Substitutions in a minibinder against ArsN2

The target was the arsenic resistance N-acetyltransferase ArsN2 from Niveibacterium.

Target sequence: MNTLSIRRANAQDWPAVAALLARNKLPRDGAEAHIDDFFVATLDGGIIGIAGTEMRGSVALLRSVSIDAAHQNGGLGSRLVRHVLADAAARGVQDIYLLTTGAADYFPRLGFAVARREDVPTALLASAEFQGACPCSAKLMHRRLGNAQAKPRIADAVNT

Starting binder, 63 residues: MSELEILRELTLKVAEYEYKQFHSEEYYNMLRSFVMAAETVKEMIELIDVFALSDVIEEYLNQ

The predicted pose of the binder on its target:
């Protein structure tokens, strides 16, 4: 009877999304304007997870990765981020970034690596996250989409 | 089957596996479109990397 699903967010989701972000102490500043580029996880129609981007031409900022505390042990966050990465790739994003204070060990599994804060694209400096919503101590992480010639992970899994 | 056909079939099964768990029709259709458009093993490998599917493929194979 419990139906778990992931779908694109819309403006009507914002009150529930804002409440989830607030409970998890993540910034809401600037996120509402980009709600159509977010994905939500729902359980029986109730929002239990969120992830999304601020898309700015060929670059994007991954933000607001947040799972309700009761559901954090099931890998749902990485599923949401995969949805966001796929959407960004389909829309021609070439480089995607994020700021994190405590999850720098999590994002490498999704292809992100630590980057220097001064290397952030100018287009992303307009984001509230760079204008004070995230602390100066947050790490910038980056991954390439679209033009990457990364070694295949599937070949490692199939071959010994 | 060719290596391309093997990878395509596997990736389509993984896309279906994701859909059954998360009912994300938009994601499923998008992933399926990329998988069907790939014409080489290299393109399939790039697709798997872009969508960060290696962990999901491993999970599927270990079920």
């Amino acid at each position: 009877m419990n139906t778990l699903s992931i779908r694109r967010a819309n403006a009507q989701d914002w009150p529930a999304v804002a409440a989830l972000l607030a409970r998890n102490k993540l910034p809401r500043d600037g996120a509402e304007a980009h709600i159509d580029d977010f994905f939500v996880a729902t359980l029986d129609g109730g929002i239990i997870g969120i992830a999304g981007t601020e898309m700015r031409g060929s670059v994007a900022l991954l933000r607001s990765v947040s799972i309700d505390a009761a559901h954090q042990n099931g890998g749902l966050g990485s599923r949401l981020v995969r949805h966001v990465l796929a959407d960004a790739a389909a829309r021609g994003v070439q480089d995607i970034y994020l700021l994190t204070t405590g999850a720098a060990d999590y994002f490498p599994r999704l292809g992100f690596a630590v980057a220097r804060r001064e290397d952030v694209p100018t287009a992303l400096l307009a984001s509230a996250e760079f204008q004070g919503a995230c602390p100066c101590s947050a790490k910038l992480m980056h991954r390439r989409l679209g033009n990457a010639q990364a070694k295949p992970r599937i070949a490692d899994a199939v071959n010994t | 089957m060719s290596e391309l056909e093997i990878l395509r079939e596997l990736t389509l099964k993984v896309a279906e596996y994701e859909y059954k768990q998360f009912h994300s029709e938009e994601y499923y259709n998008m992933l399926r479109s990329f998988v069907m458009a790939a014409e080489t093993v290299k393109e399939m490998i790039e697709l798997i990397d872009v969508f960060a599917l290696s962990d999901v493929i491993e999970e599927y194979l270990n079920q």

None of these binders was made or assayed, so every structure and binding effect below is a computed prediction.

Trial 1 changed S to R at position 24 and E to Y at position 46, and predicted binding dropped sharply. The binder's loop residue S24 had lain against target I6 and H83, hydrogen-bonding to the backbone of the first and to the second, while E46 only grazed target Q149. The variant could not be placed reliably. Arginine may be too long for the serine's niche, though the substitutions were not separated.

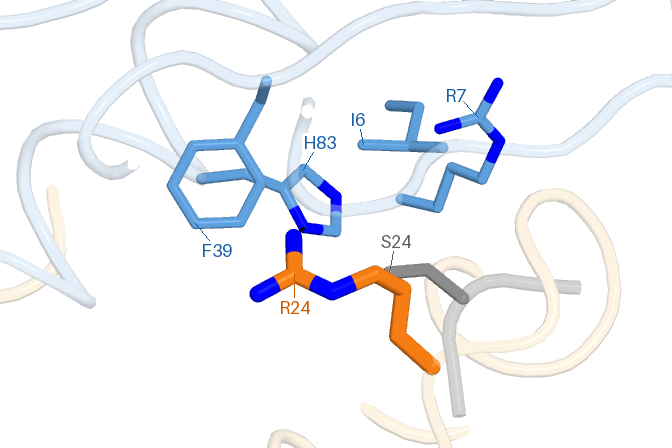
S to R at position 24 near target I6, R7, F39 and H83, with the old side chain gray, the new one orange and target residues blue. In every panel, a dashed line is a polar contact in that particular model; only those that persist from model to model count as bonds in the text.

Trial 2 substituted L to F at position 7, which kept predicted binding about steady. Neither side chain, in the binder's first helix, held a lasting contact with the target. The starting design remained the current lead.

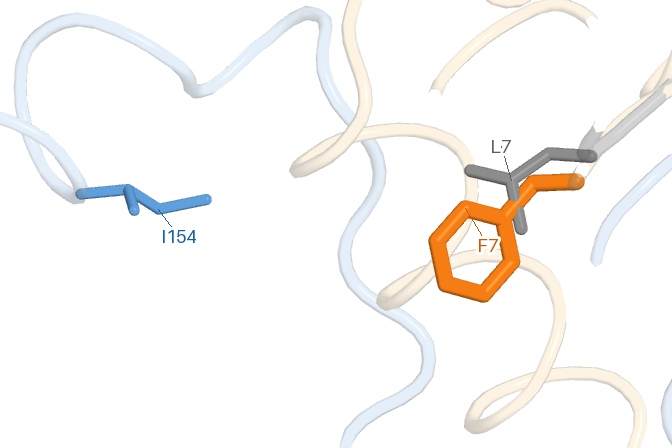
L to F at position 7, with target I154.

Following D to N at position 55 and E to D at position 59 in trial 3, the modelled complex showed impaired binding and an uncertain arrangement. These acids in the binder's fourth helix had formed salt bridges, D55 with target R82 and E59 with target R79. Asparagine removes a charge and aspartate shortens the reach, so either pairing could have suffered.

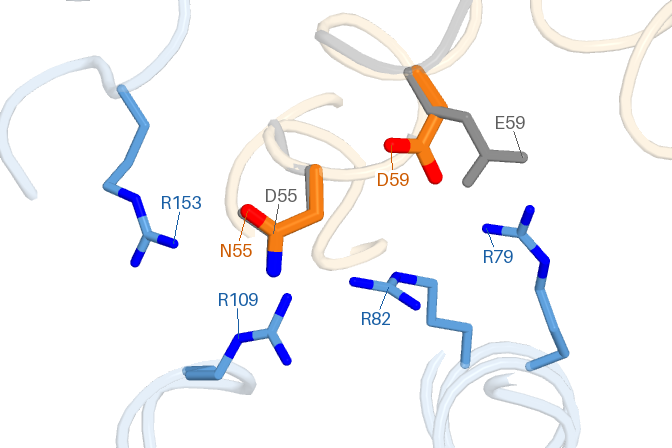
D to N at position 55 and E to D at position 59, overlaid on the earlier pose near target R79 and R82.

Trial 4, S to D at position 54 with I to V at position 57, was predicted to bind much more loosely than the current lead. No dependable pose emerged. Neither original residue, both in the fourth helix, had steadily touched the target, so the contacts did not explain the loss.

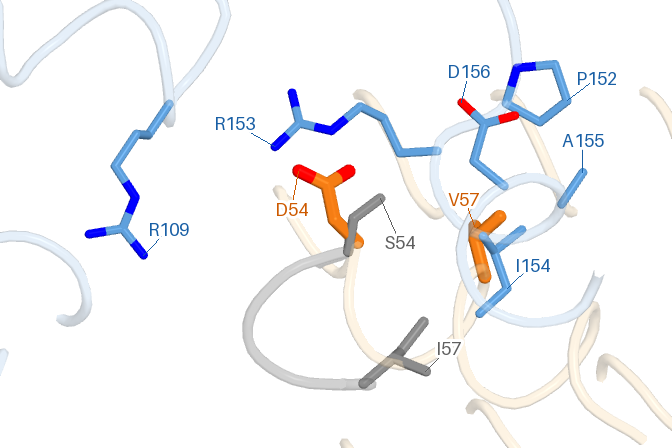
S to D at position 54 and I to V at position 57, overlaid on the earlier pose near target R109, R153 and I154.

In trial 5, given S to N at position 24 and D to F at position 55, predicted binding dropped, and the binder's placement was unclear. Phenylalanine could not replace the salt bridge from D55 to target R82. Asparagine can hydrogen-bond, but may not fit as serine did against target I6 and H83.

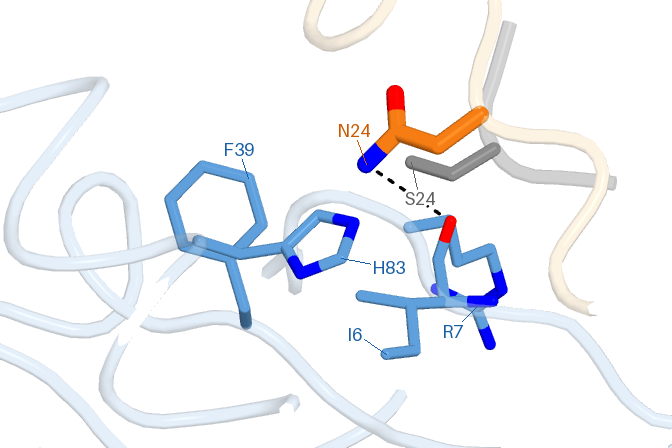
S to N at position 24, near target I6, R7, F39 and H83.

In trial 6, V to F at position 50 lowered predicted binding and left the pose unresolved. V50, in the binder's third helix, had only brushed target L85, A89, R143, L145 and G146. Such light contact might look like room to fill, but the ring was probably too bulky.

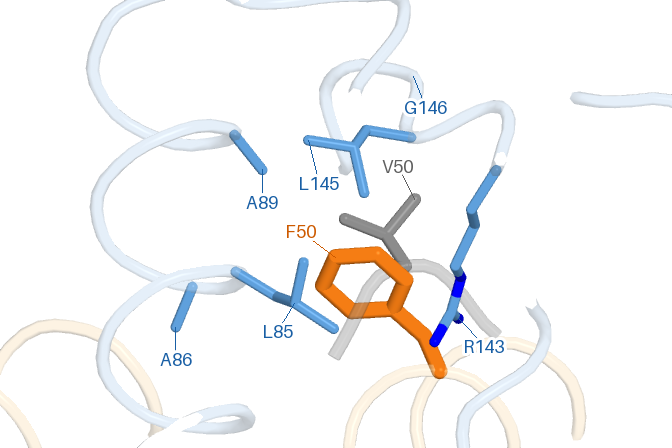
V to F at position 50, near target L85, A89, R143 and L145.

Following F to L at position 22 and A to S at position 37 in trial 7, the complex showed improved predicted binding. Like the phenylalanine, binder L22 rested on target L4, I6 and R79 and made a backbone-to-backbone hydrogen bond with I6, though it no longer reached L76. Position 37 had no steady contact before or after. The pose shifted: binder E18 left target R79 for a salt bridge with R82, binder Q21 gained a hydrogen bond to R79, and binder S24 lost its bond to the I6 backbone. The smaller leucine may have let the binder reseat, but it was not tried alone. Both substitutions entered the current lead.

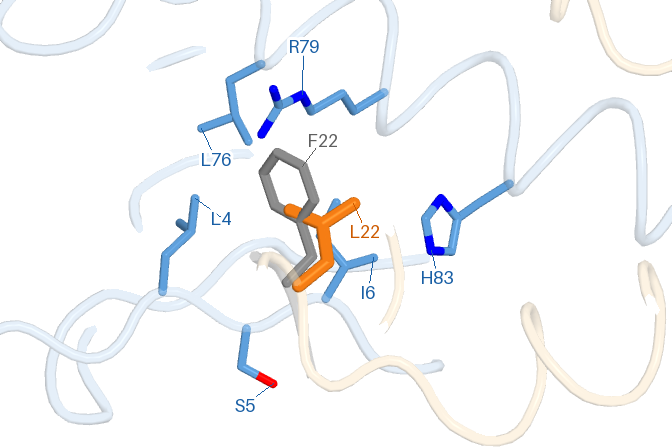
F to L at position 22, near target L4, I6, L76 and R79.

Trial 8, L to F at position 31 with F to L at position 51, was expected to be far looser than the current lead, and gave no trustworthy pose. Binder F51 had leaned on target A86, while L31 in the second helix had no lasting target contact. Either a smaller contact at 51 or disturbed packing within the binder at 31 could have been responsible.

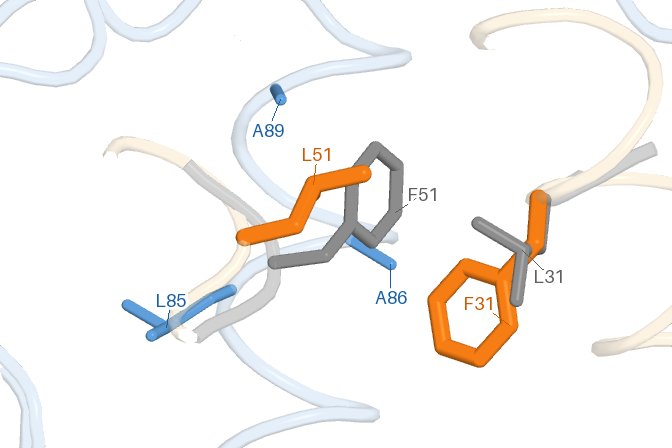
F to L at position 51 and L to F at position 31, with target L85, A86 and A89.

In trial 9, given F to K at position 34 and D to G at position 49, predicted binding fell steeply, with no settled pose. Binder F34 had covered target A89 and A90, and D49 had held target R143 through a salt bridge and a backbone hydrogen bond. Lysine brought charge to a nonpolar patch, while glycine removed the acid and may have loosened the third helix.

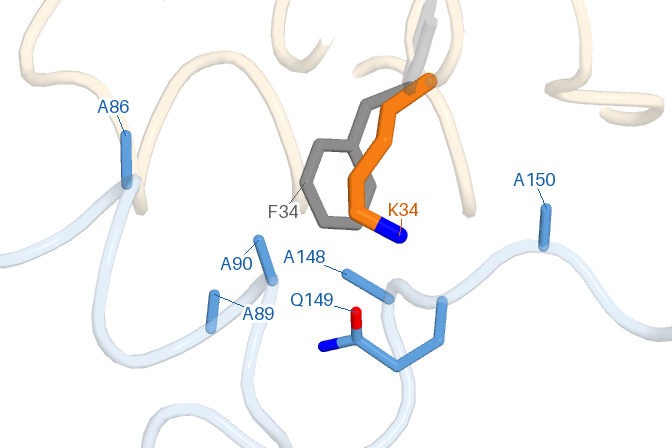
F to K at position 34, overlaid on the earlier pose near target A86, A89 and A90.

In trial 10, M to R at position 30 greatly lowered predicted binding. M30, in the binder's second helix, had lain across target A86, D87 and A90. Although arginine might have paired with D87, no reliable complex appeared, suggesting that this alanine-rich surface prefers nonpolar cover.

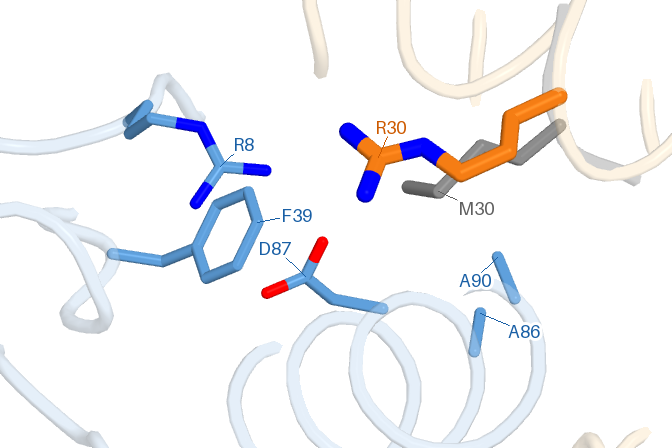
M to R at position 30, overlaid on the earlier pose near target A86, D87 and A90.

Following Y to R at position 27 and E to M at position 39 in trial 11, the modelled complex showed severely impaired binding and a doubtful pose. The ring of binder Y27 had sat on target H83 and A86, and loop residue E39 had formed a salt bridge with target R153. The variant gave up both ring and acid, so the cost could not be assigned.

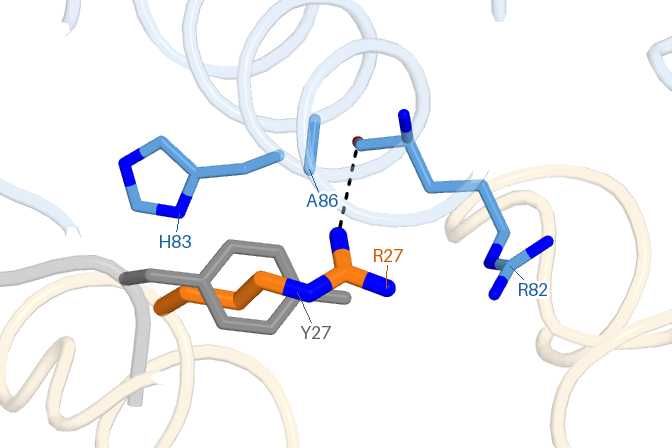
Y to R at position 27, near target R82, H83 and A86.

Trial 12, Y to S at position 27 with V to Y at position 50, was predicted to be much looser than the current lead, and could not be positioned with confidence. Serine was probably too small to cover target H83 and A86. Binder V50 had by now been resting on target L145 and A148, where tyrosine may have posed the same problem of bulk as phenylalanine.

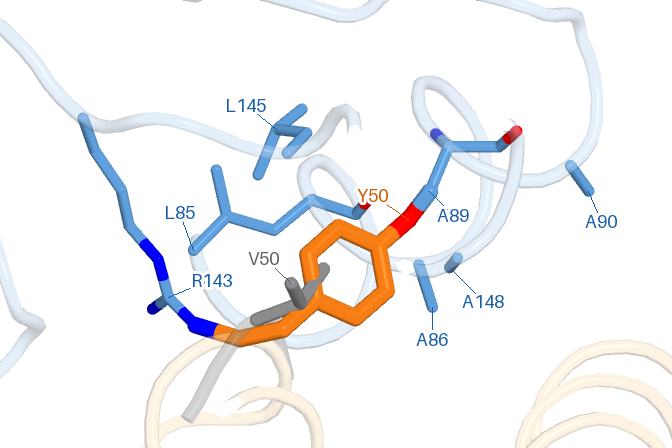
V to Y at position 50, near target L85, R143, L145 and A148.

In trial 13, given H to Q at position 23 and A to Y at position 52, predicted binding dropped heavily and the pose became uncertain. Binder H23 had only skimmed target residues T3 to I6, whereas A52, in a loop, was tucked against target R82 and L110. Crowding by tyrosine seemed the likelier cause, though it was not isolated.

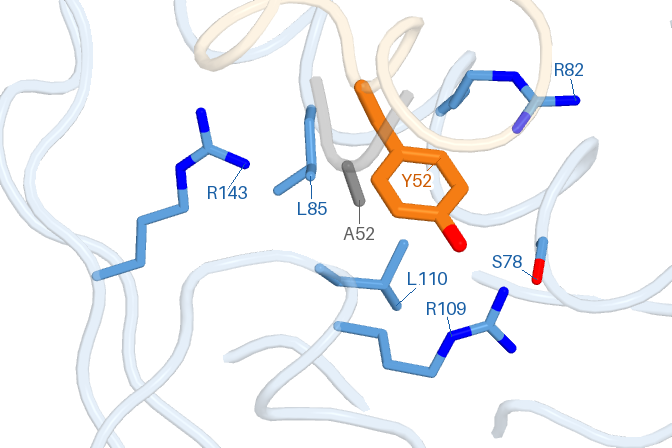
A to Y at position 52, near target R82, L85, R109 and L110.

In trial 14, T to H at position 11 and T to S at position 40 raised predicted binding greatly. Neither position, one in the first helix and one in a loop, steadily touched the target before or after. Elsewhere, binder S24 regained its hydrogen bond to the target I6 backbone, Y27 added contact with target R82, and F51 reached target L85. The effect was presumably indirect, and the contacts did not show which substitution produced it. Both were carried into the current lead.

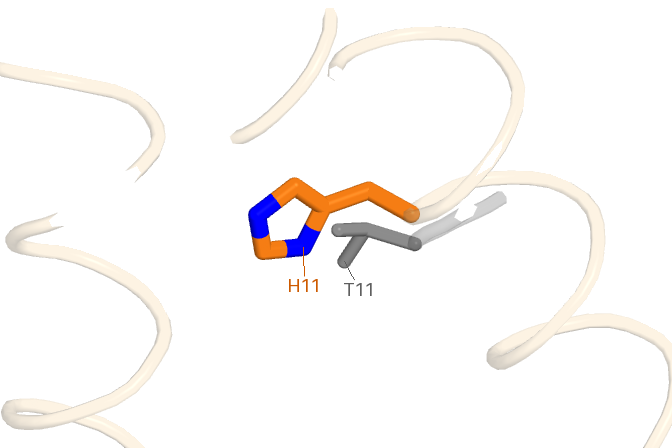
T to H at position 11, with no target residue close enough to be drawn.

Following Y to K at position 27 and D to E at position 49 in trial 15, the complex showed badly impaired predicted binding, with no clear placement. Lysine replaced the ring that lay on target R82, H83 and A86, putting positive charge beside an arginine. Glutamate kept the charge that had paired with target R143, but its extra length may have spoiled the geometry.

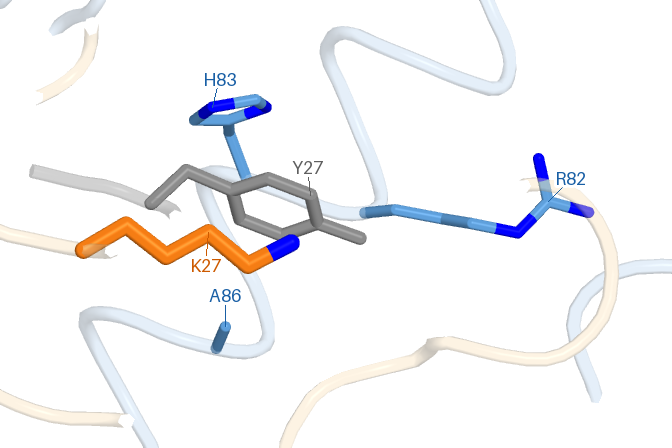
Y to K at position 27, near target R82, H83 and A86.

Trial 16, F to L at position 51 alone, was predicted to be tighter than the current lead and replaced it. The leucine kept contact with target A86 but gave up L85, while binder F34 gained contact with target A86 and V50 with target L145. A smaller side chain may have let its neighbors settle closer. This pointed to position 31 as the trouble in trial 8, although the rest of the binder had since changed.

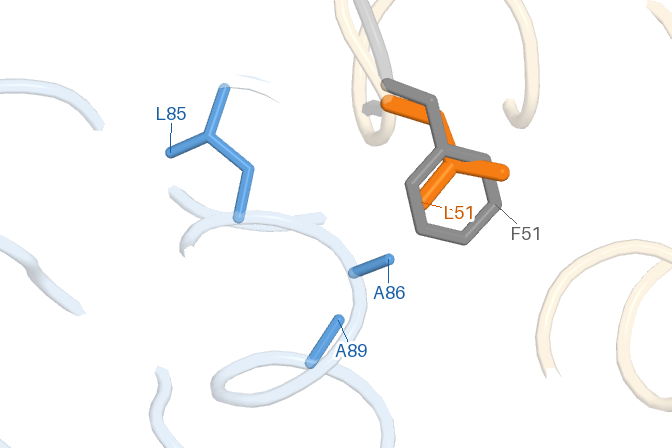
F to L at position 51, near target L85, A86 and A89.

In trial 17, given Y to D at position 27, predicted binding dropped sharply and no credible pose remained. This lone substitution removed the ring from target R82, H83 and A86, and an acid near R82 did not compensate. With basic, small and acidic replacements all faring poorly, the tyrosine's broad packing surface seemed to matter more than charge.

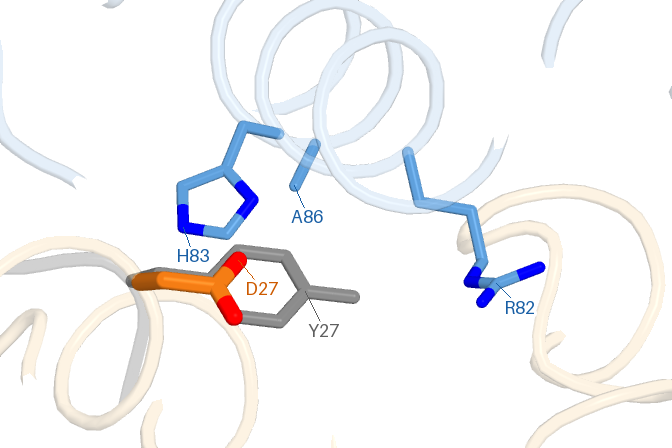
Y to D at position 27, overlaid on the earlier pose near target R82, H83 and A86.

In trial 18, S to Y at position 24 and E to I at position 26 greatly lowered predicted binding, leaving the pose undetermined. Tyrosine probably overfilled the serine's site at target I6 and H83. Isoleucine relieved the like-charge pairing of binder E26 with target D87, but also removed its salt bridge with target R8.

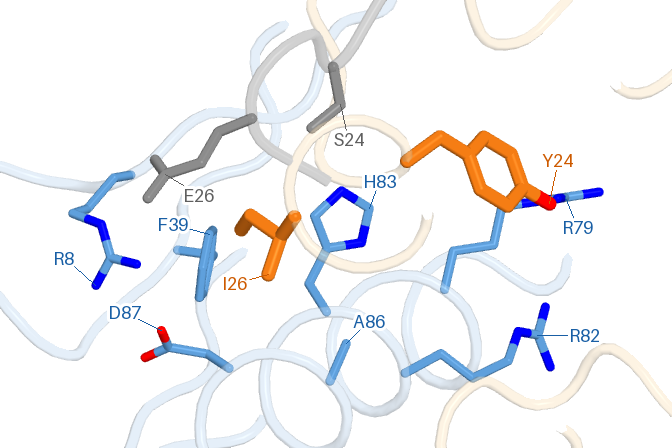
S to Y at position 24 and E to I at position 26, overlaid on the earlier pose near target R8, H83 and D87.

The best design overall came from trial 16. It carried T to H at position 11, F to L at positions 22 and 51, A to S at position 37 and T to S at position 40. Its interface was modelled with confidence, and its predicted binding was far better than at the start.

Final binder: MSELEILRELHLKVAEYEYKQLHSEEYYNMLRSFVMSAESVKEMIELIDVLALSDVIEEYLNQ

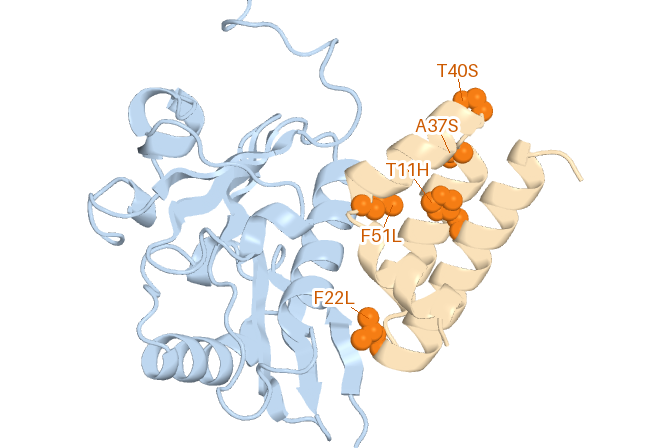
The final complex, target pale blue and binder pale orange, with side chains that differ from the start as orange spheres.

The predictions favored close, largely nonpolar cover of the target helix from R82 to A90: an aromatic ring at binder position 27, methionine at 30, phenylalanine at 34 and leucine at 51. Beside it, they favored compact side chains, with binder V50 on target L145 and A52 on target R82 and L110. At the target's I6 strand, the best design used binder L22 for packing and a backbone hydrogen bond, and the small S24 for hydrogen bonds to target I6 and H83. Binder acids met target arginines, E26 with R8, D49 with R143 and E59 with R79.

The predictions argued against charge at binder positions 27 and 30 and against a ring at 50, each seen in a lone substitution. Evidence against enlarging 24 or 52, putting charge at 34, or altering the acids came only from paired substitutions and was less certain. Positions away from the interface could not be assumed neutral, since changes there accompanied both a large predicted loss and a large predicted gain.